# Reading a minibinder interface on YceI

The starting design is a 66-residue helical minibinder set against the polyisoprenoid-binding protein YceI from Streptoalloteichus.

Target sequence: MTTDSLPTTASTTPAPGRWVVDPTHSSVEFVVRHLFSRMRGRFNDYEGVVVIDEDPSRSTVEAVVRTGSVDTAIAARDEHLRGEEFLQADQFPEMRFRSTGVRLTGDDRGEIDGELEIRGVTRTVTLTVEHLGTAGDPWGGTKACLSAYTEIDREEFGVSGNSPLPAGGLLVGRTVRIELNVELTQEA

Starting binder sequence: MTIEERKQAVLEAIQAAHAKAKAAGDKEKEFFLFWLIMLIEDPPSGHEFTDEDLDKLERLLEYARQ

A model of the two together, with the target as the first chain:
Amino acid sequence: MTTDSLPTTASTTPAPGRWVVDPTHSSVEFVVRHLFSRMRGRFNDYEGVVVIDEDPSRSTVEAVVRTGSVDTAIAARDEHLRGEEFLQADQFPEMRFRSTGVRLTGDDRGEIDGELEIRGVTRTVTLTVEHLGTAGDPWGGTKACLSAYTEIDREEFGVSGNSPLPAGGLLVGRTVRIELNVELTQEA
Amino acid sequence: MTIEERKQAVLEAIQAAHAKAKAAGDKEKEFFLFWLIMLIEDPPSGHEFTDEDLDKLERLLEYARQ
């Protein structure tokens, strides 16, 4: 038996071209402090496209996340998060990201600047990105795996539900950690 | 009273206060008490409540009742 039929991981970067997020093998997650605990949730409905350029720093990213798909595994809390004190999902059904710049910061590492729109408010954010690997699949396609994270202040976007505590501070944290784990499929 | 019995009693007290706030249309208390319930219903993985944790929750409940 030859090893020709096995996937390889020879490439350290995805080849130039259009790459589409595979939502069945990806996740869009967030973490927020809540008193002595942390609330972790995800969005289950999203799309994304990465266009890799010959010069990787000229690559682009666009993504859309449907706010109604918020999922913290507690239905009553999800309904609260879709409400007007948080996402107001009926009026703002989508969050959008569009990159404005890409910087390589090391082997398999980079930063993506972009505009993030939540609740109709747009702010510039920087994603810290790691390329985890690129390999062929059994069906002849190519998959690239990336992780990324950033932090935002949700109040800057009007996602402001909270209560003061009697000892000072806030019941729910303002800082939201956004954690992305994506598998990209290369378009033919 | 065991920790589990005390935890359940604290949860029930917060739930009762939440129901009252909701029925009264008191949005600020309703928000605060709802999120206190979430602390008990979604604790960190493996978290074991202590008497100190429950003391804090009871003080927050007393605050909300004012």
């Amino acid at each position: 038996m030859t090893t020709d039929s096995l996937p390889t991981t020879a490439s350290t970067t995805p080849a130039p071209g259009r790459w589409v997020v595979d939502p069945t093998h990806s996740s869009v997650e967030f973490v927020v402090r809540h008193l002595f605990s942390r609330m972790r949730g995800r969005f289950n409905d999203y799309e994304g496209v990465v266009v890799i350029d010959e010069d990787p720093s000229r690559s682009t990213v666009e993504a859309v996340v449907r706010t109604g798909s918020v999922d913290t595994a507690i239905a009553a809390r999800d309904e609260h998060l879709r409400g007007e004190e948080f996402l107001q999902a009926d009026q703002f059904p989508e969050m959008r990201f569009r990159s404005t710049g890409v910087r390589l910061t090391g082997d398999d590492r980079g930063e993506i600047d972009g505009e993030l729109e939540i609740r109709g408010v747009t702010r510039t954010v920087t994603l810290t990105v790691e390329h985890l690997g690129t390999a062929g699949d059994p069906w002849g396609g190519t998959k690239a795996c990336l992780s990324a994270y950033t932090e935002i202040d949700r109040e800057e976007f009007g996602v402001s539900g909270n209560s003061p505590l009697p000892a000072g501070g806030l019941l729910v944290g303002r800082t939201v950690r956004i954690e992305l784990n994506v598998e990209l499929t290369q378009e033919a | 009273m065991t920790i589990e019995e005390r935890k359940q009693a604290v949860l029930e007290a917060i739930q009762a206060a939440h129901a009252k706030a909701k029925a009264a249309g008191d949005k600020e208390k309703e928000f605060f008490l709802f999120w206190l319930i979430m602390l008990i219903e979604d604790p960190p993985s493996g978290h074991e409540f202590t008497d100190e944790d429950l003391d804090k929750l009871e003080r927050l409940l007393e605050y909300a009742r004012q």

Most of the interface comes from the binder's second helix. Its W35 sits among target H34, M39, R77, H80, L81, F86, L171 and V172, and hydrogen-bonds to H80 and through the backbone to H34. Binder F31 and F34 lie on either side of target H80, while L39 meets target H34, L35 and F36. In the following loop, binder D42 forms a salt bridge with target R77, and in the third helix L60 and Y63 rest on target P166.

All structures and changes in binding described here are computed, not measured. Each variant is built on the best design so far, the current lead, and compared with it.

## L36F

The L36F variant is predicted to bind far more weakly than the starting design. Binder L36, in the second helix, only grazes target L171, and with phenylalanine there the complex has no reliable pose. The ring may be too bulky for the space, though so slight a contact cannot settle the cause.

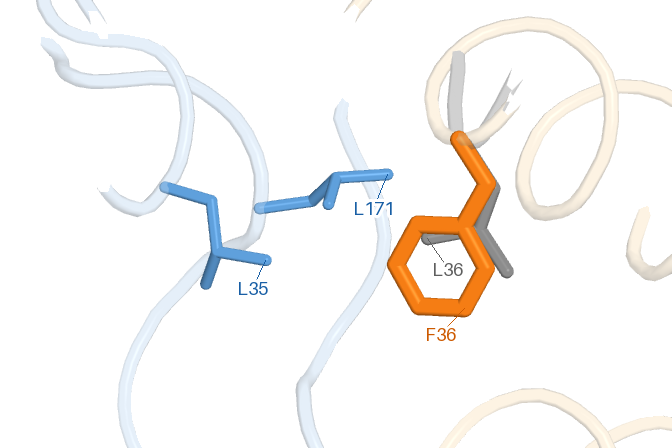
The L36F substitution near target L35 and L171, with the old side chain gray, the new one orange and target residues blue. Dashes in these pictures mark polar contacts in a single prediction; only those that persist from model to model count as bonds in the text.

## D42K

D42K pushes predicted binding sharply downward. The binder's aspartate packs against target I74 and R77 and pairs with the arginine's charge. Lysine keeps only the I74 contact, and binder L39 loses touch with target H34. Replacing a salt bridge with neighboring positive charges is a likely reason for the drop.

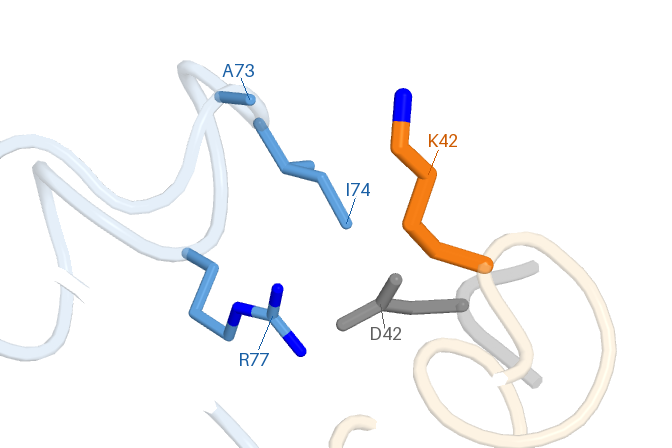
D42K with target A73, I74 and R77.

## F32L and E41L

For F32L with E41L, predicted affinity is much higher, and this variant becomes the current lead. Both positions lie in the second helix. Leucine at 32 keeps the phenylalanine's contact with target L171 but gives up S163, while position 41 just brushes target I74 before and after.

The contacts do not explain so large a gain. Leucine suits a helix and a nonpolar neighbor, but neither substitution can be credited alone.

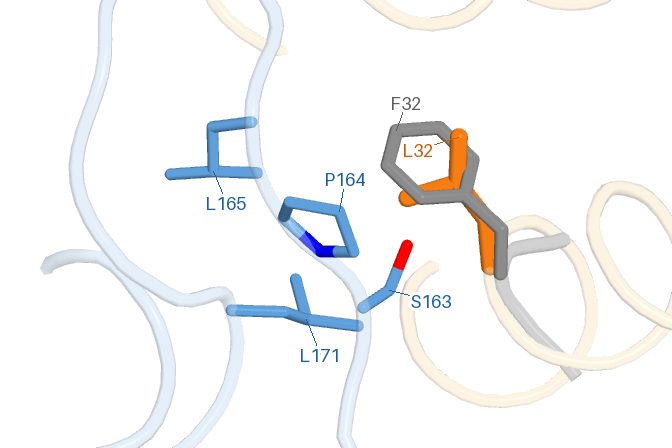
F32L with target S163, P164, L165 and L171.

## E48V

With E48V, modelled binding is far weaker than that of the current lead. Neither glutamate nor valine at this loop position holds a steady contact with the target. Elsewhere, binder L57 loses its packing on target F36, so the effect may be indirect, through the placement of the third helix.

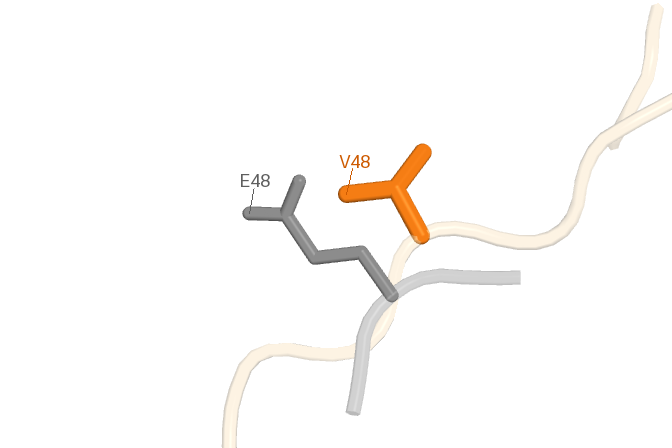
E48V, with no target residue close enough to be drawn.

## L39V

L39V moves predicted binding downward. Valine touches the same target residues as leucine, H34, L35 and F36. It is shorter and branches next to the backbone, so it may fill the space less well and suit the second helix less. The same neighbors need not mean the same fit.

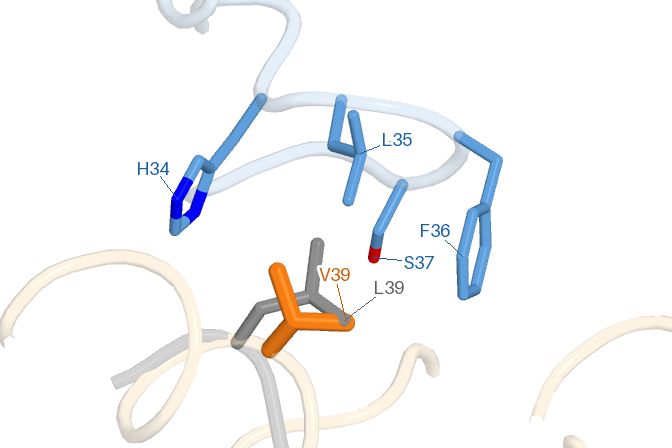
L39V with target H34, L35, F36 and S37.

## F31L and D53E

Pairing F31L with D53E gives much lower predicted affinity, and no dependable pose. In the current lead, binder F31 spreads across target H80, E85, F86, G161, N162 and S163, and D53 in the third helix touches target F36. Losing the broad aromatic face is a plausible cause, but the longer acid at 53 may contribute too.

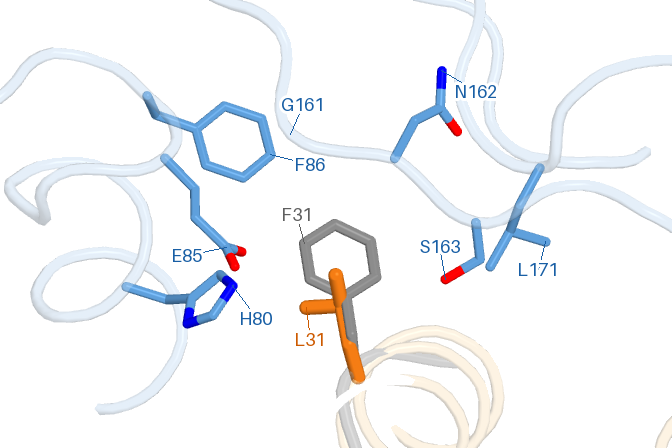
F31L with target H80, E85, F86, G161, N162, S163 and L171.

## W35I

The W35I variant is expected to bind far more weakly, and it cannot be placed on the target with confidence. Binder W35 reaches target strand, helix and loop residues at once, including M39, H80, F86 and L171. Isoleucine is hydrophobic too, but it is much smaller and its side chain cannot hydrogen-bond to H80. The pocket probably needs the indole's size and shape, and perhaps its polar NH.

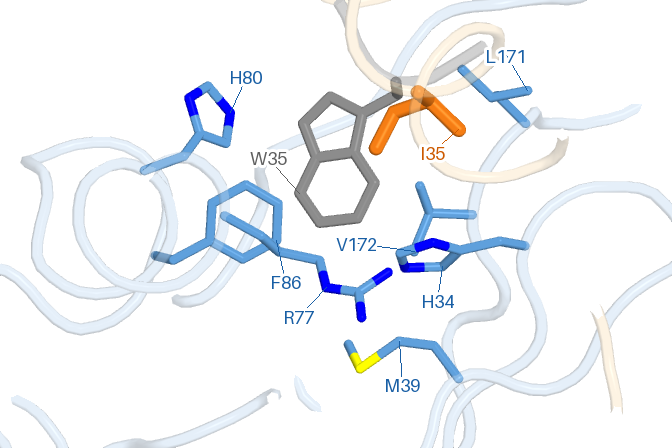
W35I with target H34, M39, R77, H80, F86, L171 and V172.

## E30D, E48V and K56E

Together, E30D, E48V and K56E push predicted binding upward, and all three are carried into the current lead. Binder positions 30 and 48 have no steady target contact before or after. In the third helix, position 56 shifts from target F36, as lysine, to target L35, as glutamate.

That shift may reflect a better-seated helix, but no substitution is isolated. E48V alone was strongly unfavorable, so its effect seems either to depend on its companions or to be outweighed by them.

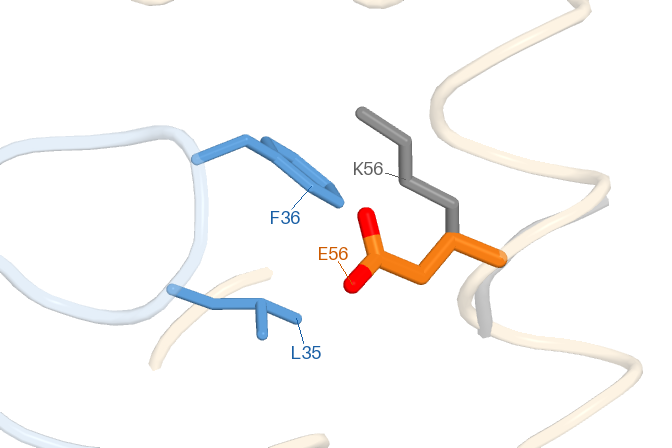
K56E with target L35 and F36.

## F49E and L60F

For F49E with L60F, computed affinity is much lower. Binder loop residue F49 packs on target F36, and glutamate there makes no steady contact. Phenylalanine at 60 keeps the leucine's partners, target L35, L165 and P166.

Nearby, binder H47 trades packing on target F36 for a hydrogen bond to S37, E56 moves from target L35 to F36, and F31 gains target L171. Lost nonpolar cover on F36 could explain the result, as could crowding at 60.

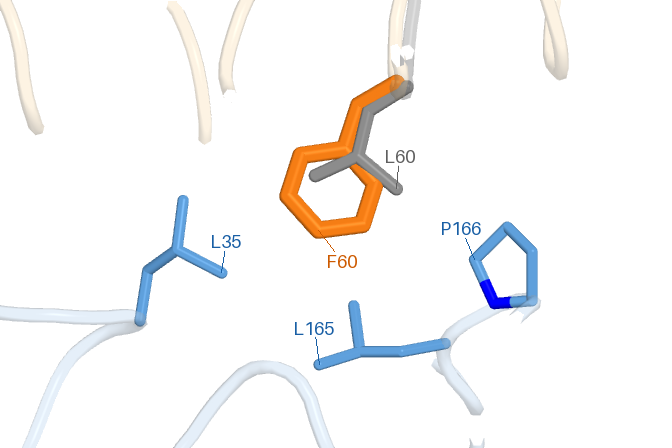
L60F with target L35, L165 and P166.

## F34L and L57E

The variant with F34L and L57E has far weaker predicted binding and no trustworthy pose. Binder F34 normally lies against A76, R77 and H80 of a target helix, and L57 against target F36. One substitution removes a flat ring and the other puts a charge at a nonpolar contact, so either could be responsible.

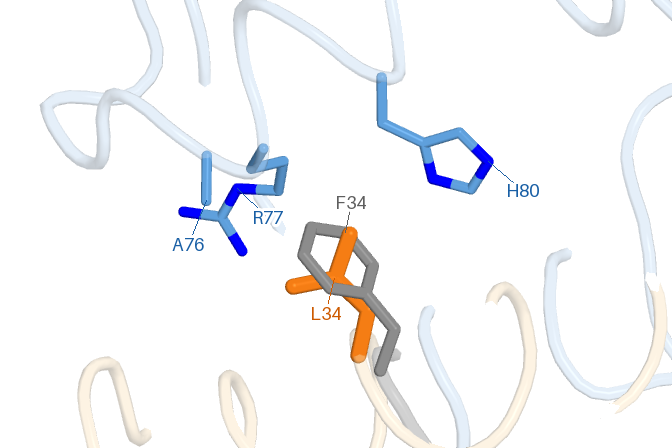
F34L with target A76, R77 and H80.

## L60K and Y63K

L60K and Y63K send predicted binding steeply downward, again without a reliable pose. In the current lead, binder L60 touches target L35, L165 and P166, and Y63 also packs on the proline. These target side chains offer no partner for a charge, so two lysines probably suit the patch poorly.

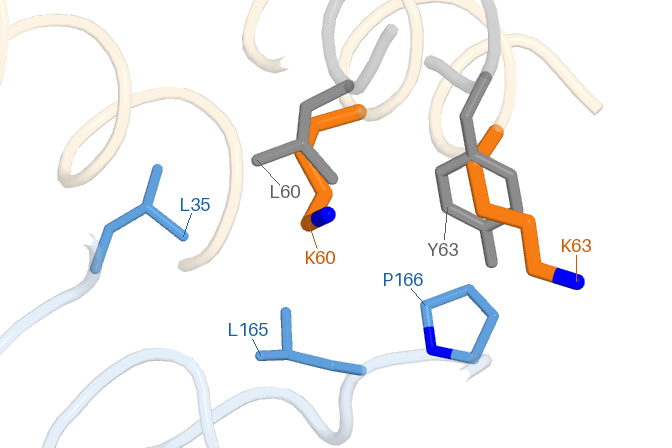
L60K and Y63K with target L35, L165 and P166.

## L41Y

For L41Y, predicted affinity is lower than the current lead's. Tyrosine, like leucine, only skims target I74, so the larger ring finds no new surface. Binder F31 picks up target L171, and the contacts leave the decline unexplained.

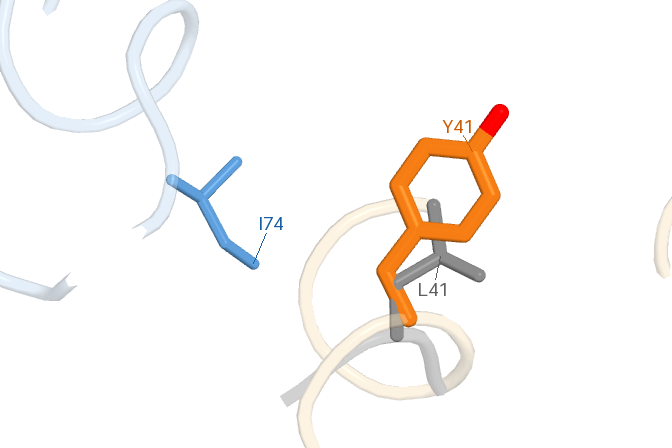
L41Y with target I74.

## L57A

The L57A variant is predicted to bind far more weakly. Alanine cannot hold the leucine's contact with target F36. Binder E56 also loses target L35, L60 loses L165, and L39 loses H34.

New packing appears, with binder F31 on target L171, D42 on R77 and P44 on S37, but it does not compensate. This single substitution suggests that L57 helps seat the whole third helix.

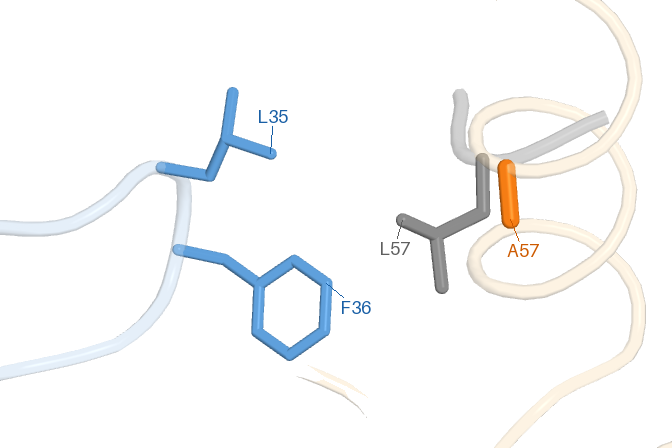
L57A with target L35 and F36.

## P44Q

P44Q pushes predicted binding upward and joins the current lead. Proline in this binder loop makes only glancing contact with target T72 and A73. Glutamine packs on A73 and hydrogen-bonds to the backbone of target R40 and T72. Its longer, flexible side chain ends in an amide that can donate and accept hydrogen bonds, which probably helps anchor the loop.

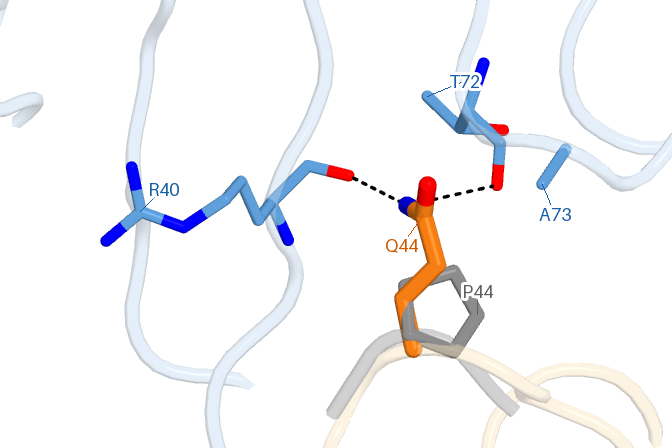
P44Q with target R40, T72 and A73.

## D42N, L57K and Y63F

With D42N, L57K and Y63F, modelled affinity is much lower. Neutral asparagine at 42 touches target I74 but has no salt bridge to R77. Lysine at 57 meets target L35 instead of F36, while phenylalanine at 63 stays on target P166.

Binder E56 gains target F36, but L39 loses it, P43 leaves target I74, and Q44 leaves A73. The changes at 42 and 57 are the likelier causes, given the earlier single substitutions there, though their shares are unknown.

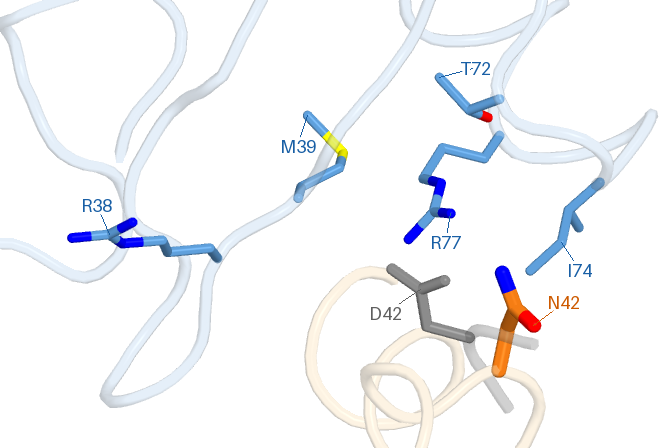
D42N with target R38, M39, T72, I74 and R77.

## L32F, P43E and R59S

The variant with L32F, P43E and R59S is on par with the current lead in predicted binding, and is not carried forward. Position 32 trades target L171 for S163, loop position 43 loses target I74, and position 59 in the third helix has no steady contact either way. Binder F31 also loses target S163, W35 loses L171, and Q44 loses its hydrogen bond to T72.

Those losses do not account for a level outcome. Restoring phenylalanine brings no evident net cost here, a further reason not to credit the earlier gain to F32L alone.

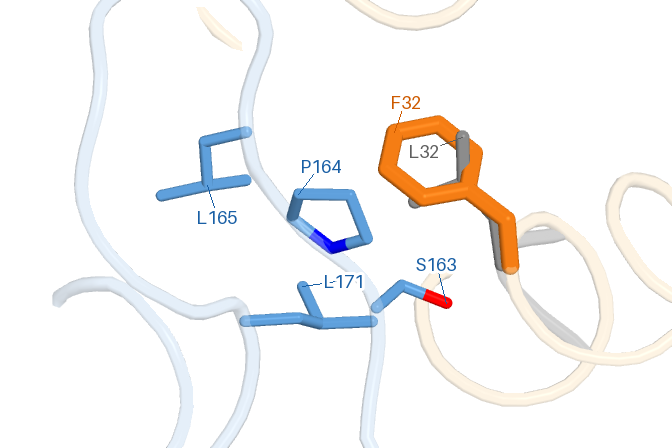
L32F with target S163, P164, L165 and L171.

## D42Y and D53I

D42Y and D53I move predicted binding downward. Tyrosine at 42 packs on target I74 in place of the R77 salt bridge, and isoleucine at 53 keeps the aspartate's contact with target F36. Binder M38 and P43 both lose I74. Binder Q44 gives up its bond to the target R40 backbone, gaining a backbone hydrogen bond with S37 and packing on R38.

Every replacement of D42 loses the salt bridge and appears in a variant predicted to be weaker, which points to the charge pair, though D53I may share the cost here.

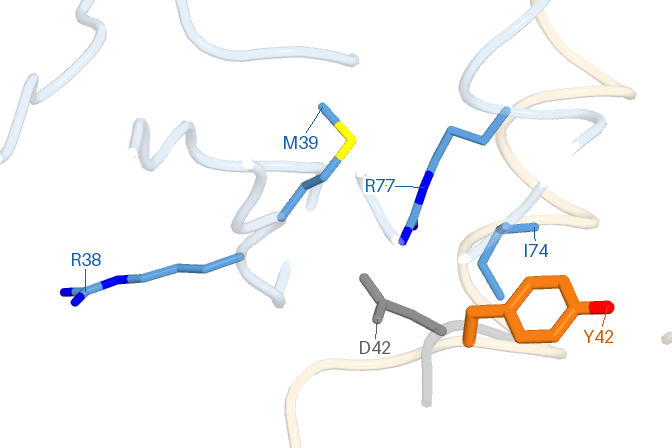
D42Y with target R38, M39, I74 and R77.

## What the target wants from a binder

The best design overall carries E30D, F32L, E41L, P44Q, E48V and K56E. It has a confidently modelled interface and is predicted to bind far better than the starting design.

Final binder sequence: MTIEERKQAVLEAIQAAHAKAKAAGDKEKDFLLFWLIMLILDPQSGHVFTDEDLDELERLLEYARQ

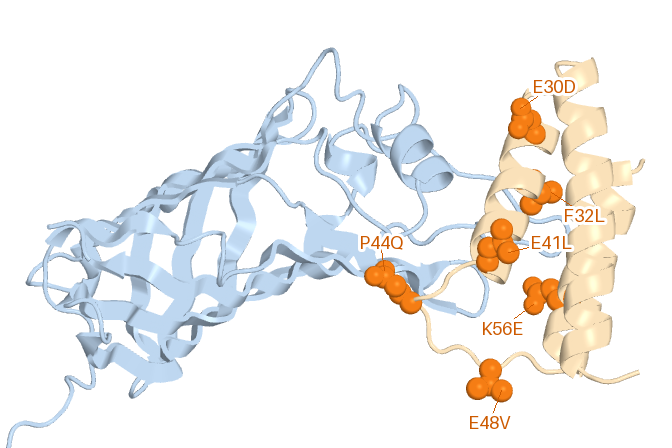
The final complex, with the target pale blue, the binder pale orange and side chains that differ from the start as orange spheres.

The predictions favor an aromatic center on the binder's second helix, with tryptophan at 35 in the pocket beside target H80 and F86. They also favor keeping F31 and F34, although each was changed only alongside another residue. Leucine is preferred to valine at 39, and to larger rings at 36 and 41.

In the binder's loop, the predictions favor aspartate at 42, facing target R77, and glutamine at 44, reaching the backbone of target R40 and T72. Across target L35, F36, L165 and P166, they favor nonpolar cover from binder F49, L57, L60 and Y63, with the clearest evidence for L57.

The changes to avoid, by these predictions, are shrinking the central aromatics or L57, removing the negative charge at 42, and putting charges at 49, 57, 60 or 63. The substitutions at 30, 48 and 56 are supported only as a group.